The target is the Stage 0 sporulation protein A homolog from Natranaerobius.

Target sequence: MKGRILVVDDQAGIRMLIKEVLELESHQVETVSTGEDFFNLLKQDDYDFMIVDLLLPGYAGSELLTELNKYASLSKAMVISGIGCPETREKVKKQGVADYMEKPFDLQTLKEKVQRSLEQITA

Starting nanobody (VHH), numbered sequentially along the chain: QVQLQESGGGLVQPGGSLRLSCAASGSISSIDGMGWYRQAPGKQREPVAISIDGVLTAYAEPVKGRFTISRDNAQNKVYLQMNSLKPEDTAVYYCWLLERGSEEASWGQGTQVTVSS

A model of the two together, with the target as the first chain:
Amino acid sequence: MKGRILVVDDQAGIRMLIKEVLELESHQVETVSTGEDFFNLLKQDDYDFMIVDLLLPGYAGSELLTELNKYASLSKAMVISGIGCPETREKVKKQGVADYMEKPFDLQTLKEKVQRSLEQITA
Amino acid sequence: QVQLQESGGGLVQPGGSLRLSCAASGSISSIDGMGWYRQAPGKQREPVAISIDGVLTAYAEPVKGRFTISRDNAQNKVYLQMNSLKPEDTAVYYCWLLERGSEEASWGQGTQVTVSS
């Protein structure tokens, strides 16, 4: 299943790789570098899936997810974290996100997690 | 301005090996990532092996276990060792470099790899 995906991450190389890899899988991918732009787009459009970096400047960890949940179901979001803290992972999963992925990450794992999550949303 | 020069491409039989090299020159600040993309005829350019800070060294699934990327940071070079080559690996291979703080990557001119009997 192919979807319209919104990605927020402040690292340009990561945004570029995620966009390119997922577009090769025929997804429609938009990327933004800030939380402000991310939420502005969510206010204007619907997306099938979101990929969210927890380490965005200006946001405190899981508080970003609480804010996101005001605009979209967290079951439509996958979280990326730069630090693999077990406590942080467990707290994030309890909020109902579709999946969680640590940096550094493998591009094939990214593709597989996105495809699986989109199939579950439409099922 | 960063200039990228690939070398090491050529014609090889299935099962053979090639080693691609890419040298970066010009005014280079800090390098955030380097790697290799490829483009087969009639297909989109795709990542093959990429090394970026904050991402594991990433390999496309078809090349895992057969290709190895390595870097010589002192000489601003990146290499791609390609073993057990298959006809499906036939493509132009492009060197890729992202400078720290840049929103756009630099690309080489490409080197042809042809795997054929």

Nothing here is measured at the bench: every structure and every effect on binding is a model's prediction.

## Design 1: positions 54 and 55

Replacing G with F at position 54 and V with I at position 55, in the binder's CDR2, leaves the score about level. Neither the starting nanobody nor this variant can be placed reliably on the target, so there are no contacts to compare. The starting sequence remains the reference.

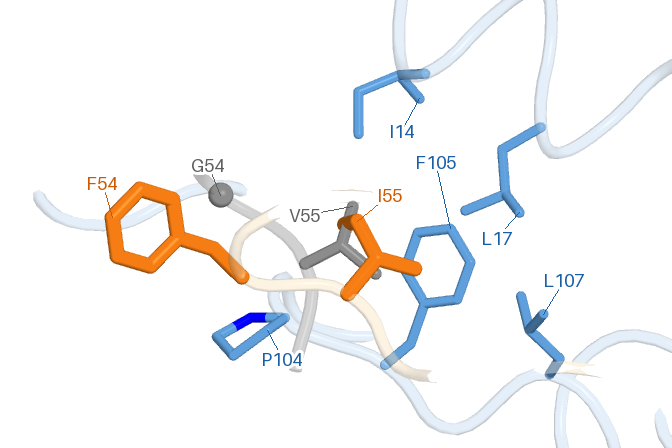
G to F at 54 and V to I at 55, with old side chains in gray, new ones in orange, and target I14, L17, P104, F105 and L107 in blue. Dashes in these pictures mark polar contacts in a single prediction; the description keeps to bonds found in a majority of the models.

## Design 2: positions 54 and 56

G to T at position 54 with L to G at position 56 gives a better predicted binder. A defined pose emerges, in which binder T54 hydrogen-bonds to Q11 in a target loop, while G56 has no lasting partner. The new polar group may help, as may the removal of leucine's bulk, but the two effects cannot be separated. This design becomes the reference.

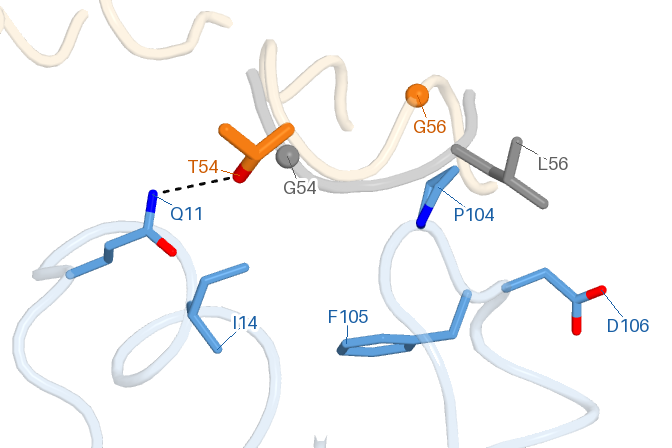
G to T at 54 and L to G at 56, with target Q11, I14, P104, F105 and D106.

## Design 3: positions 56 and 58

G to R at position 56 and A to S at position 58 are together predicted to be damaging. In the reference, these CDR2 residues offer only a slight contact between A58 and target L107, yet the variant has no dependable pose. A long, charged arginine may fit poorly in place of glycine, or serine may be less suited to a neighboring leucine. Neither is kept.

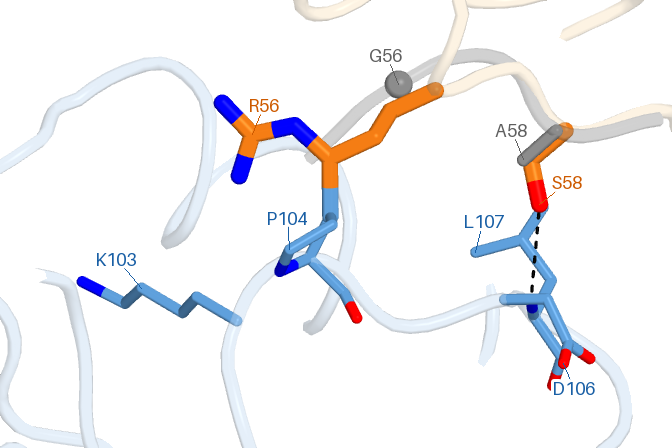
G to R at 56 and A to S at 58, with target K103, P104, D106 and L107.

## Design 4: positions 50 and 98

With I to A at position 50 in CDR2 and L to F at position 98 in CDR3, the design is inferior by the score. Binder I50 and L98 lie against target L17 and A12, respectively, in the reference, and after the replacements the placement becomes uncertain. Alanine removes hydrophobic surface and phenylalanine may crowd the target helix, so either could be responsible. The reference stands.

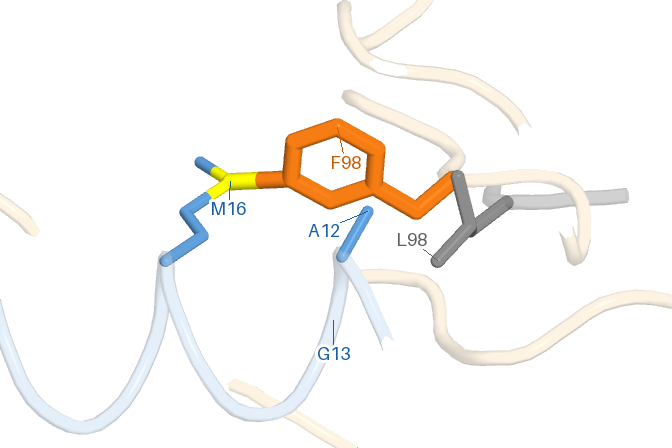
L to F at 98, with target A12, G13 and M16.

## Design 5: positions 54 and 56

T to G at position 54, paired with G to E at position 56, is predicted to destabilize the complex. The binder loses the threonine that hydrogen-bonds to target Q11, and no clear pose remains. Glutamate also brings bulk and charge to position 56, so the missing bond is only one possible cause. T54 and G56 stay.

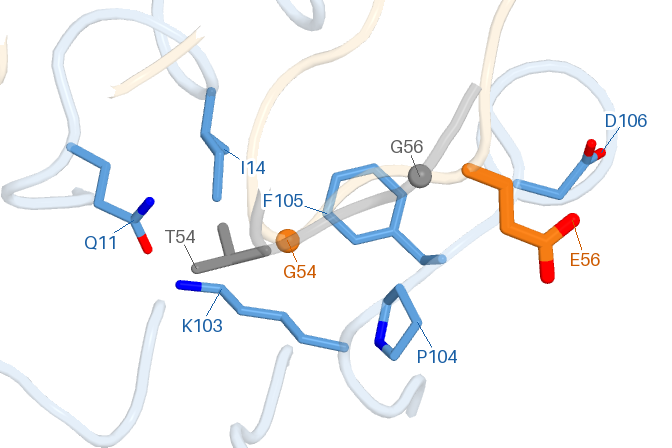
T to G at 54 and G to E at 56, with target Q11, I14 and K103 through D106.

## Design 6: position 102

S to R at position 102 is predicted to be tolerated, with no clear gain or loss. Either side chain only grazes target A12, which suggests that this CDR3 position lies at the edge of the interface, with room to spare. The reference keeps S102.

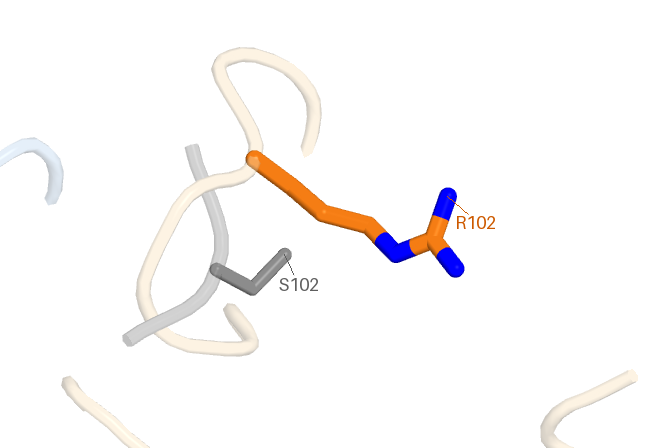
S to R at 102, with no target residue near enough to draw.

## Design 7: position 58

A to Y at position 58 is predicted to stabilize the complex. Where alanine just reaches target L107, tyrosine nestles against I14, L17 and L107 from the target's helices and P104 and F105 from a loop. The aromatic ring appears to fill a hydrophobic patch that a methyl group leaves mostly uncovered.

Elsewhere, binder framework residue Y37 gains a hydrogen bond to target E20 and loses its packing with M16. Binder I50 leaves target L17, and the bond from T54 to target Q11 disappears. The gains seem to outweigh these losses, and Y58 joins the reference.

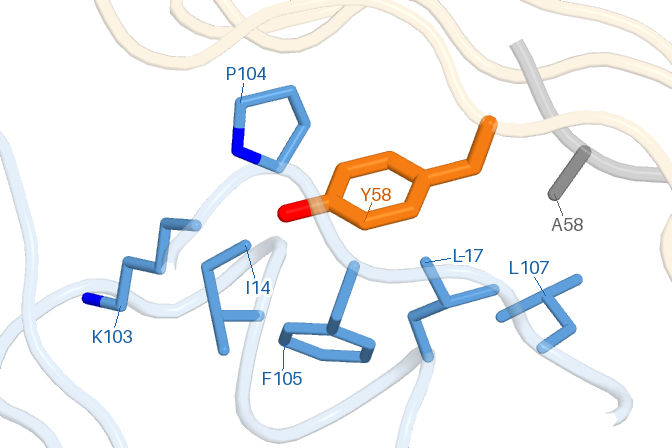
A to Y at 58, with target I14, L17, K103, P104, F105 and L107.

## Design 8: positions 56 and 100

G to L at position 56 and R to Y at position 100 make a poorer predicted binder. G56 only brushes target P104, whereas L56 meets L17, F105 and L107, part of the patch that binder Y58 occupies. Position 100, in CDR3, has no persistent contact in either form.

The nanobody shifts. Its Y58 trades target I14 for V21, and framework Q44 and P47 part from target L24 and L17. Binder I50 regains target L17 and E61 hydrogen-bonds to target Q108, apparently without making up the difference. Leucine may be competing with tyrosine for the same surface. Both replacements are dropped.

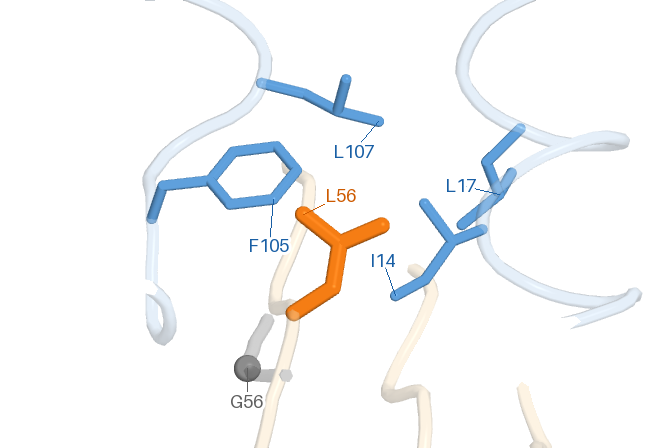
G to L at 56, with the old binder laid onto the new pose beside target I14, L17, F105 and L107.

## Design 9: positions 55 and 58

V to S at position 55 with Y to D at position 58 is far inferior by the score. In the reference, binder V55 rests against target K103 and Y58 covers the hydrophobic patch; the variant cannot be positioned with confidence. Burying a charged aspartate among nonpolar side chains is probably costly, although serine may share the blame. The reference is unchanged.

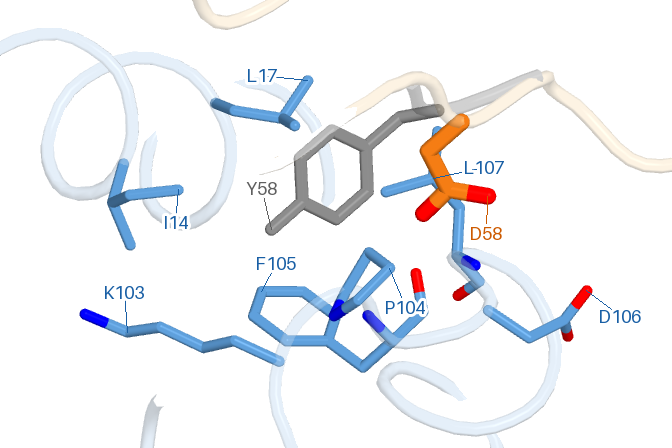
Y to D at 58, with the variant laid onto the earlier pose beside target I14, L17 and K103 through L107.

## Design 10: positions 55 and 59

V to A at position 55 with Y to I at position 59 is far superior by the score. Binder position 55 exchanges its contact with target K103 for one with I14, and T54 recovers its hydrogen bond to target Q11. Position 59, also in CDR2, skims target L107 both before and after.

The smaller alanine may let the loop settle closer to the target helix. The contact changes point toward position 55, but an indirect contribution from I59 cannot be excluded. Both replacements enter the reference.

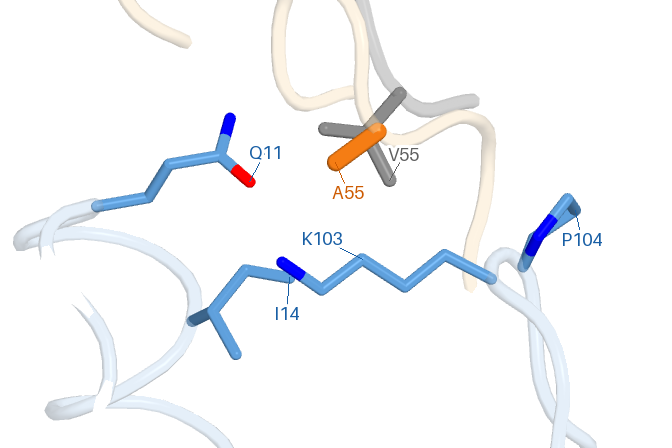
V to A at 55, with target Q11, I14, K103 and P104.

## Design 11: position 58

Y to S at position 58 is predicted to be severely damaging. Serine hydrogen-bonds to the backbone of target F105 and still contacts L107, which binder P47 now reaches too. However, the ring's packing with target I14, L17, P104 and F105 is gone. A new hydrogen bond seems a poor exchange for so much nonpolar contact, and Y58 is retained.

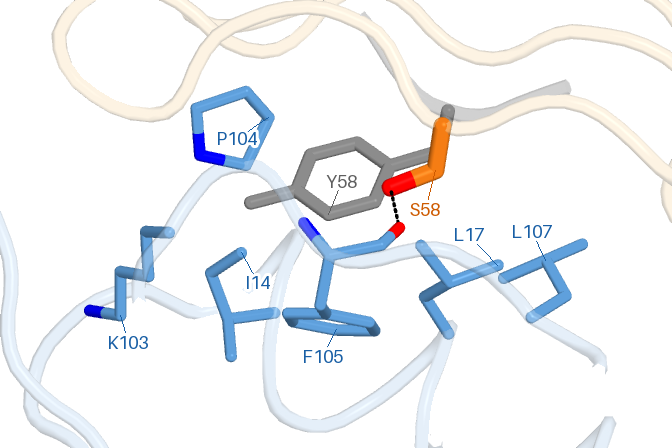
Y to S at 58, with target I14, L17, K103, P104, F105 and L107.

## Design 12: positions 55 and 103

Combining A to W at position 55 with E to Q at position 103 yields a much poorer predicted binder. The reference has A55 against target I14 and E103, in CDR3, in a salt bridge with target R15. The variant finds no convincing pose. Tryptophan may be too large for the space, and neutral glutamine cannot preserve the charge pair; either could explain the result. Neither is carried forward.

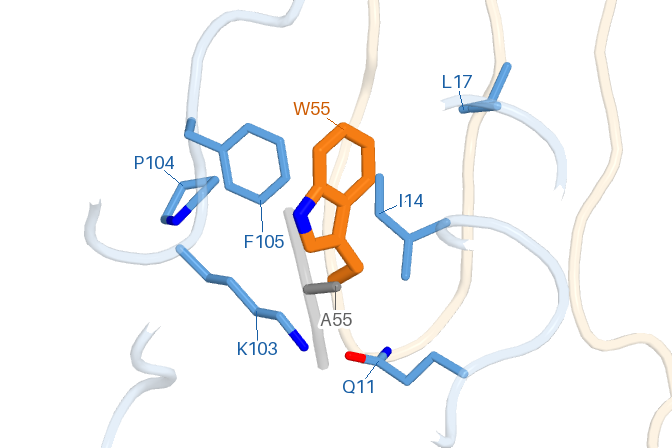
A to W at 55, with target Q11, I14, L17, K103, P104 and F105.

## Design 13: positions 56 and 58

G to P at position 56 and Y to F at position 58 are predicted to destabilize the complex greatly. The pose moves, and P56 lies against target F105 in place of glycine's faint contact with P104. Binder F58 keeps target L17 and L107 and adds V21, but loses I14, P104 and F105. Binder Q44, P47 and I52 also lose their respective contacts with target L24, L17 and I14.

Proline restricts the backbone and may reshape CDR2. Because phenylalanine arrives with it, this design does not establish whether the tyrosine hydroxyl matters. The reference holds.

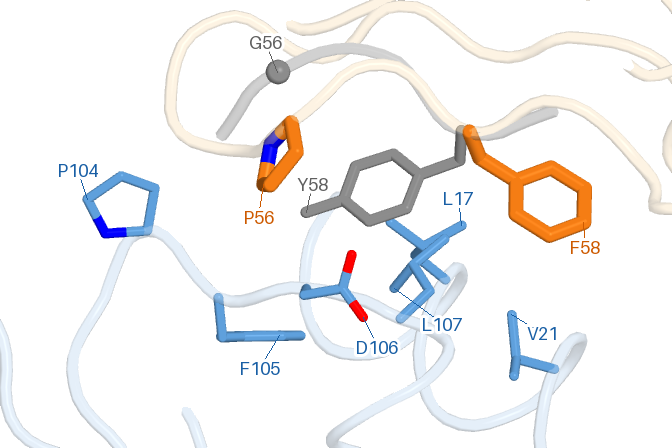
G to P at 56 and Y to F at 58, with the old binder laid onto the new pose beside target L17, V21 and P104 through L107.

## Design 14: position 58

After Y to R at position 58, the design is far inferior by the score. Tyrosine's broad contact with the target gives way to an unresolved placement. Arginine is large, so size alone seems insufficient here; its charge and flexibility probably suit the nonpolar patch less well than a flat ring does. The replacement is discarded.

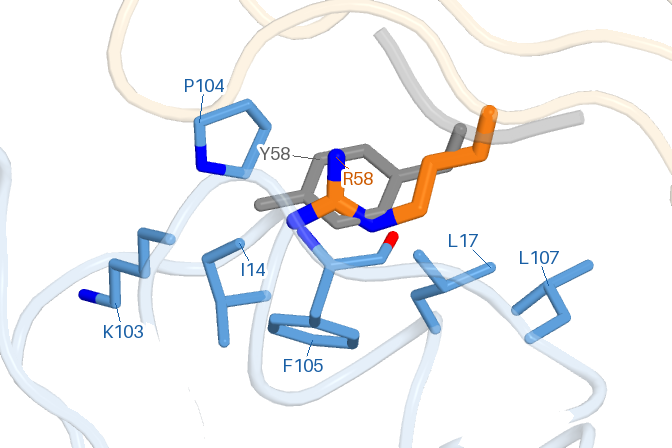
Y to R at 58, with target I14, L17, K103, P104, F105 and L107.

## Design 15: position 58

Y to Q at position 58 produces a much poorer predicted binder. Glutamine retains contact with target L17, P104 and F105 and hydrogen-bonds to the F105 backbone, while binder P47 picks up target L107. Position 58 itself no longer reaches target I14 or L107. As with serine, a backbone hydrogen bond appears unable to compensate for reduced hydrophobic coverage. Tyrosine stays.

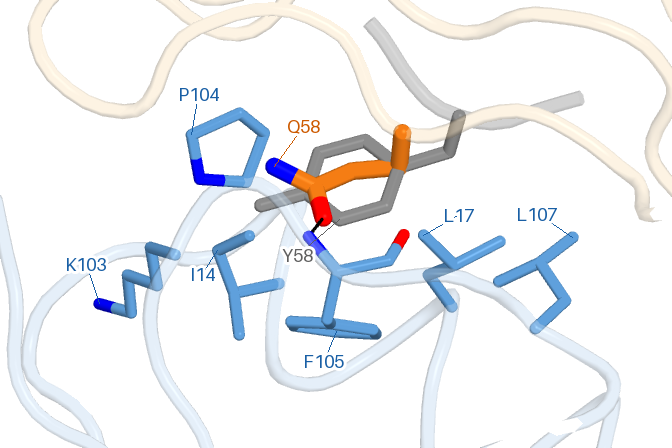
Y to Q at 58, with target I14, L17, K103, P104, F105 and L107.

## Design 16: positions 52 and 105

I to T at position 52 in CDR2, together with A to V at position 105 in CDR3, is predicted to be highly damaging. Binder I52 sits against target G13 and I14, whereas the smaller, more polar T52 holds no consistent contact. Binder V105 presses on target M16, which alanine hardly reaches.

The nanobody repositions, bringing its I50 onto target L17 and W107 onto target M16. Its Y37 loses the hydrogen bond to target E20, and Q44 and P47 separate from target L24 and L17. Either a lost anchor at 52 or added bulk at 105 could drive the movement. Neither replacement is kept.

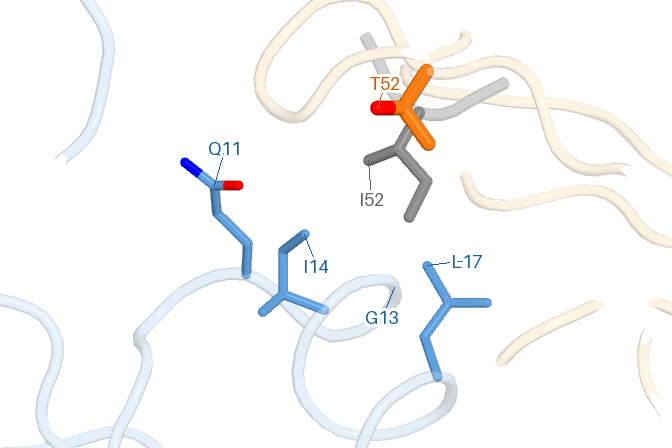
I to T at 52, with target Q11, G13, I14 and L17.

## The resulting nanobody

Design 10 is the best overall and a far better predicted binder than the start, although its modelled interface is only moderately confident. It carries G to T at position 54, V to A at 55, L to G at 56, A to Y at 58 and Y to I at 59.

Final sequence: QVQLQESGGGLVQPGGSLRLSCAASGSISSIDGMGWYRQAPGKQREPVAISIDTAGTYIAEPVKGRFTISRDNAQNKVYLQMNSLKPEDTAVYYCWLLERGSEEASWGQGTQVTVSS

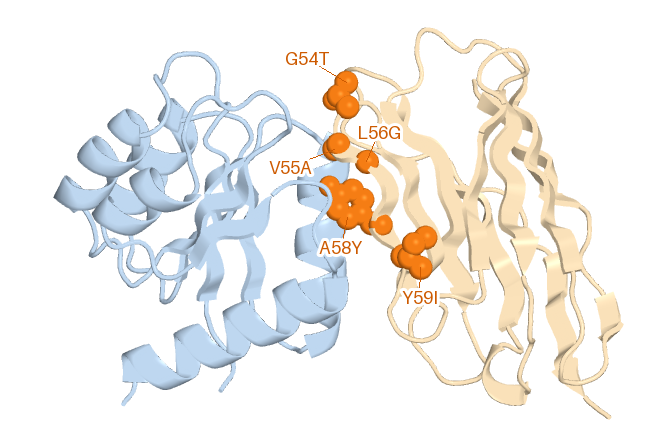
The whole final complex, with the target in pale blue, the binder in pale orange and side chains that differ from the start as orange spheres.

## What the target favors

The predictions most clearly favor tyrosine at binder position 58, covering target I14, L17, P104, F105 and L107. Alanine, serine, glutamine and arginine are each inferior in direct comparisons, even where they add a hydrogen bond.

Around that ring, the predictions favor a hydrophobic I52 against target G13 and I14, a hydrogen-bonding T54 for target Q11, a small A55 against target I14, and glycine at 56. These preferences are less certain because they come from paired replacements, and the role of I59 is unresolved.

Outside CDR2, the modelled interface uses nonpolar contacts from binder L98 to target A12 and M16 and from P47 to target L17, with Q44 resting on target L24. Binder Y37 hydrogen-bonds to target E20, while binder E103 and K64 form salt bridges with target R15 and D106. Binder E61 contacts target Q108 but lies near the like-charged D106, a possible liability that remains untested.

The predictions argue against small or charged residues, or glutamine, at 58. More tentatively, they disfavor bulk at 55, 56 or 98, proline at 56, smaller side chains at 50 or 52, and loss of the charge at 103. New contacts that come with a shifted pose bring no predicted benefit in any of these designs.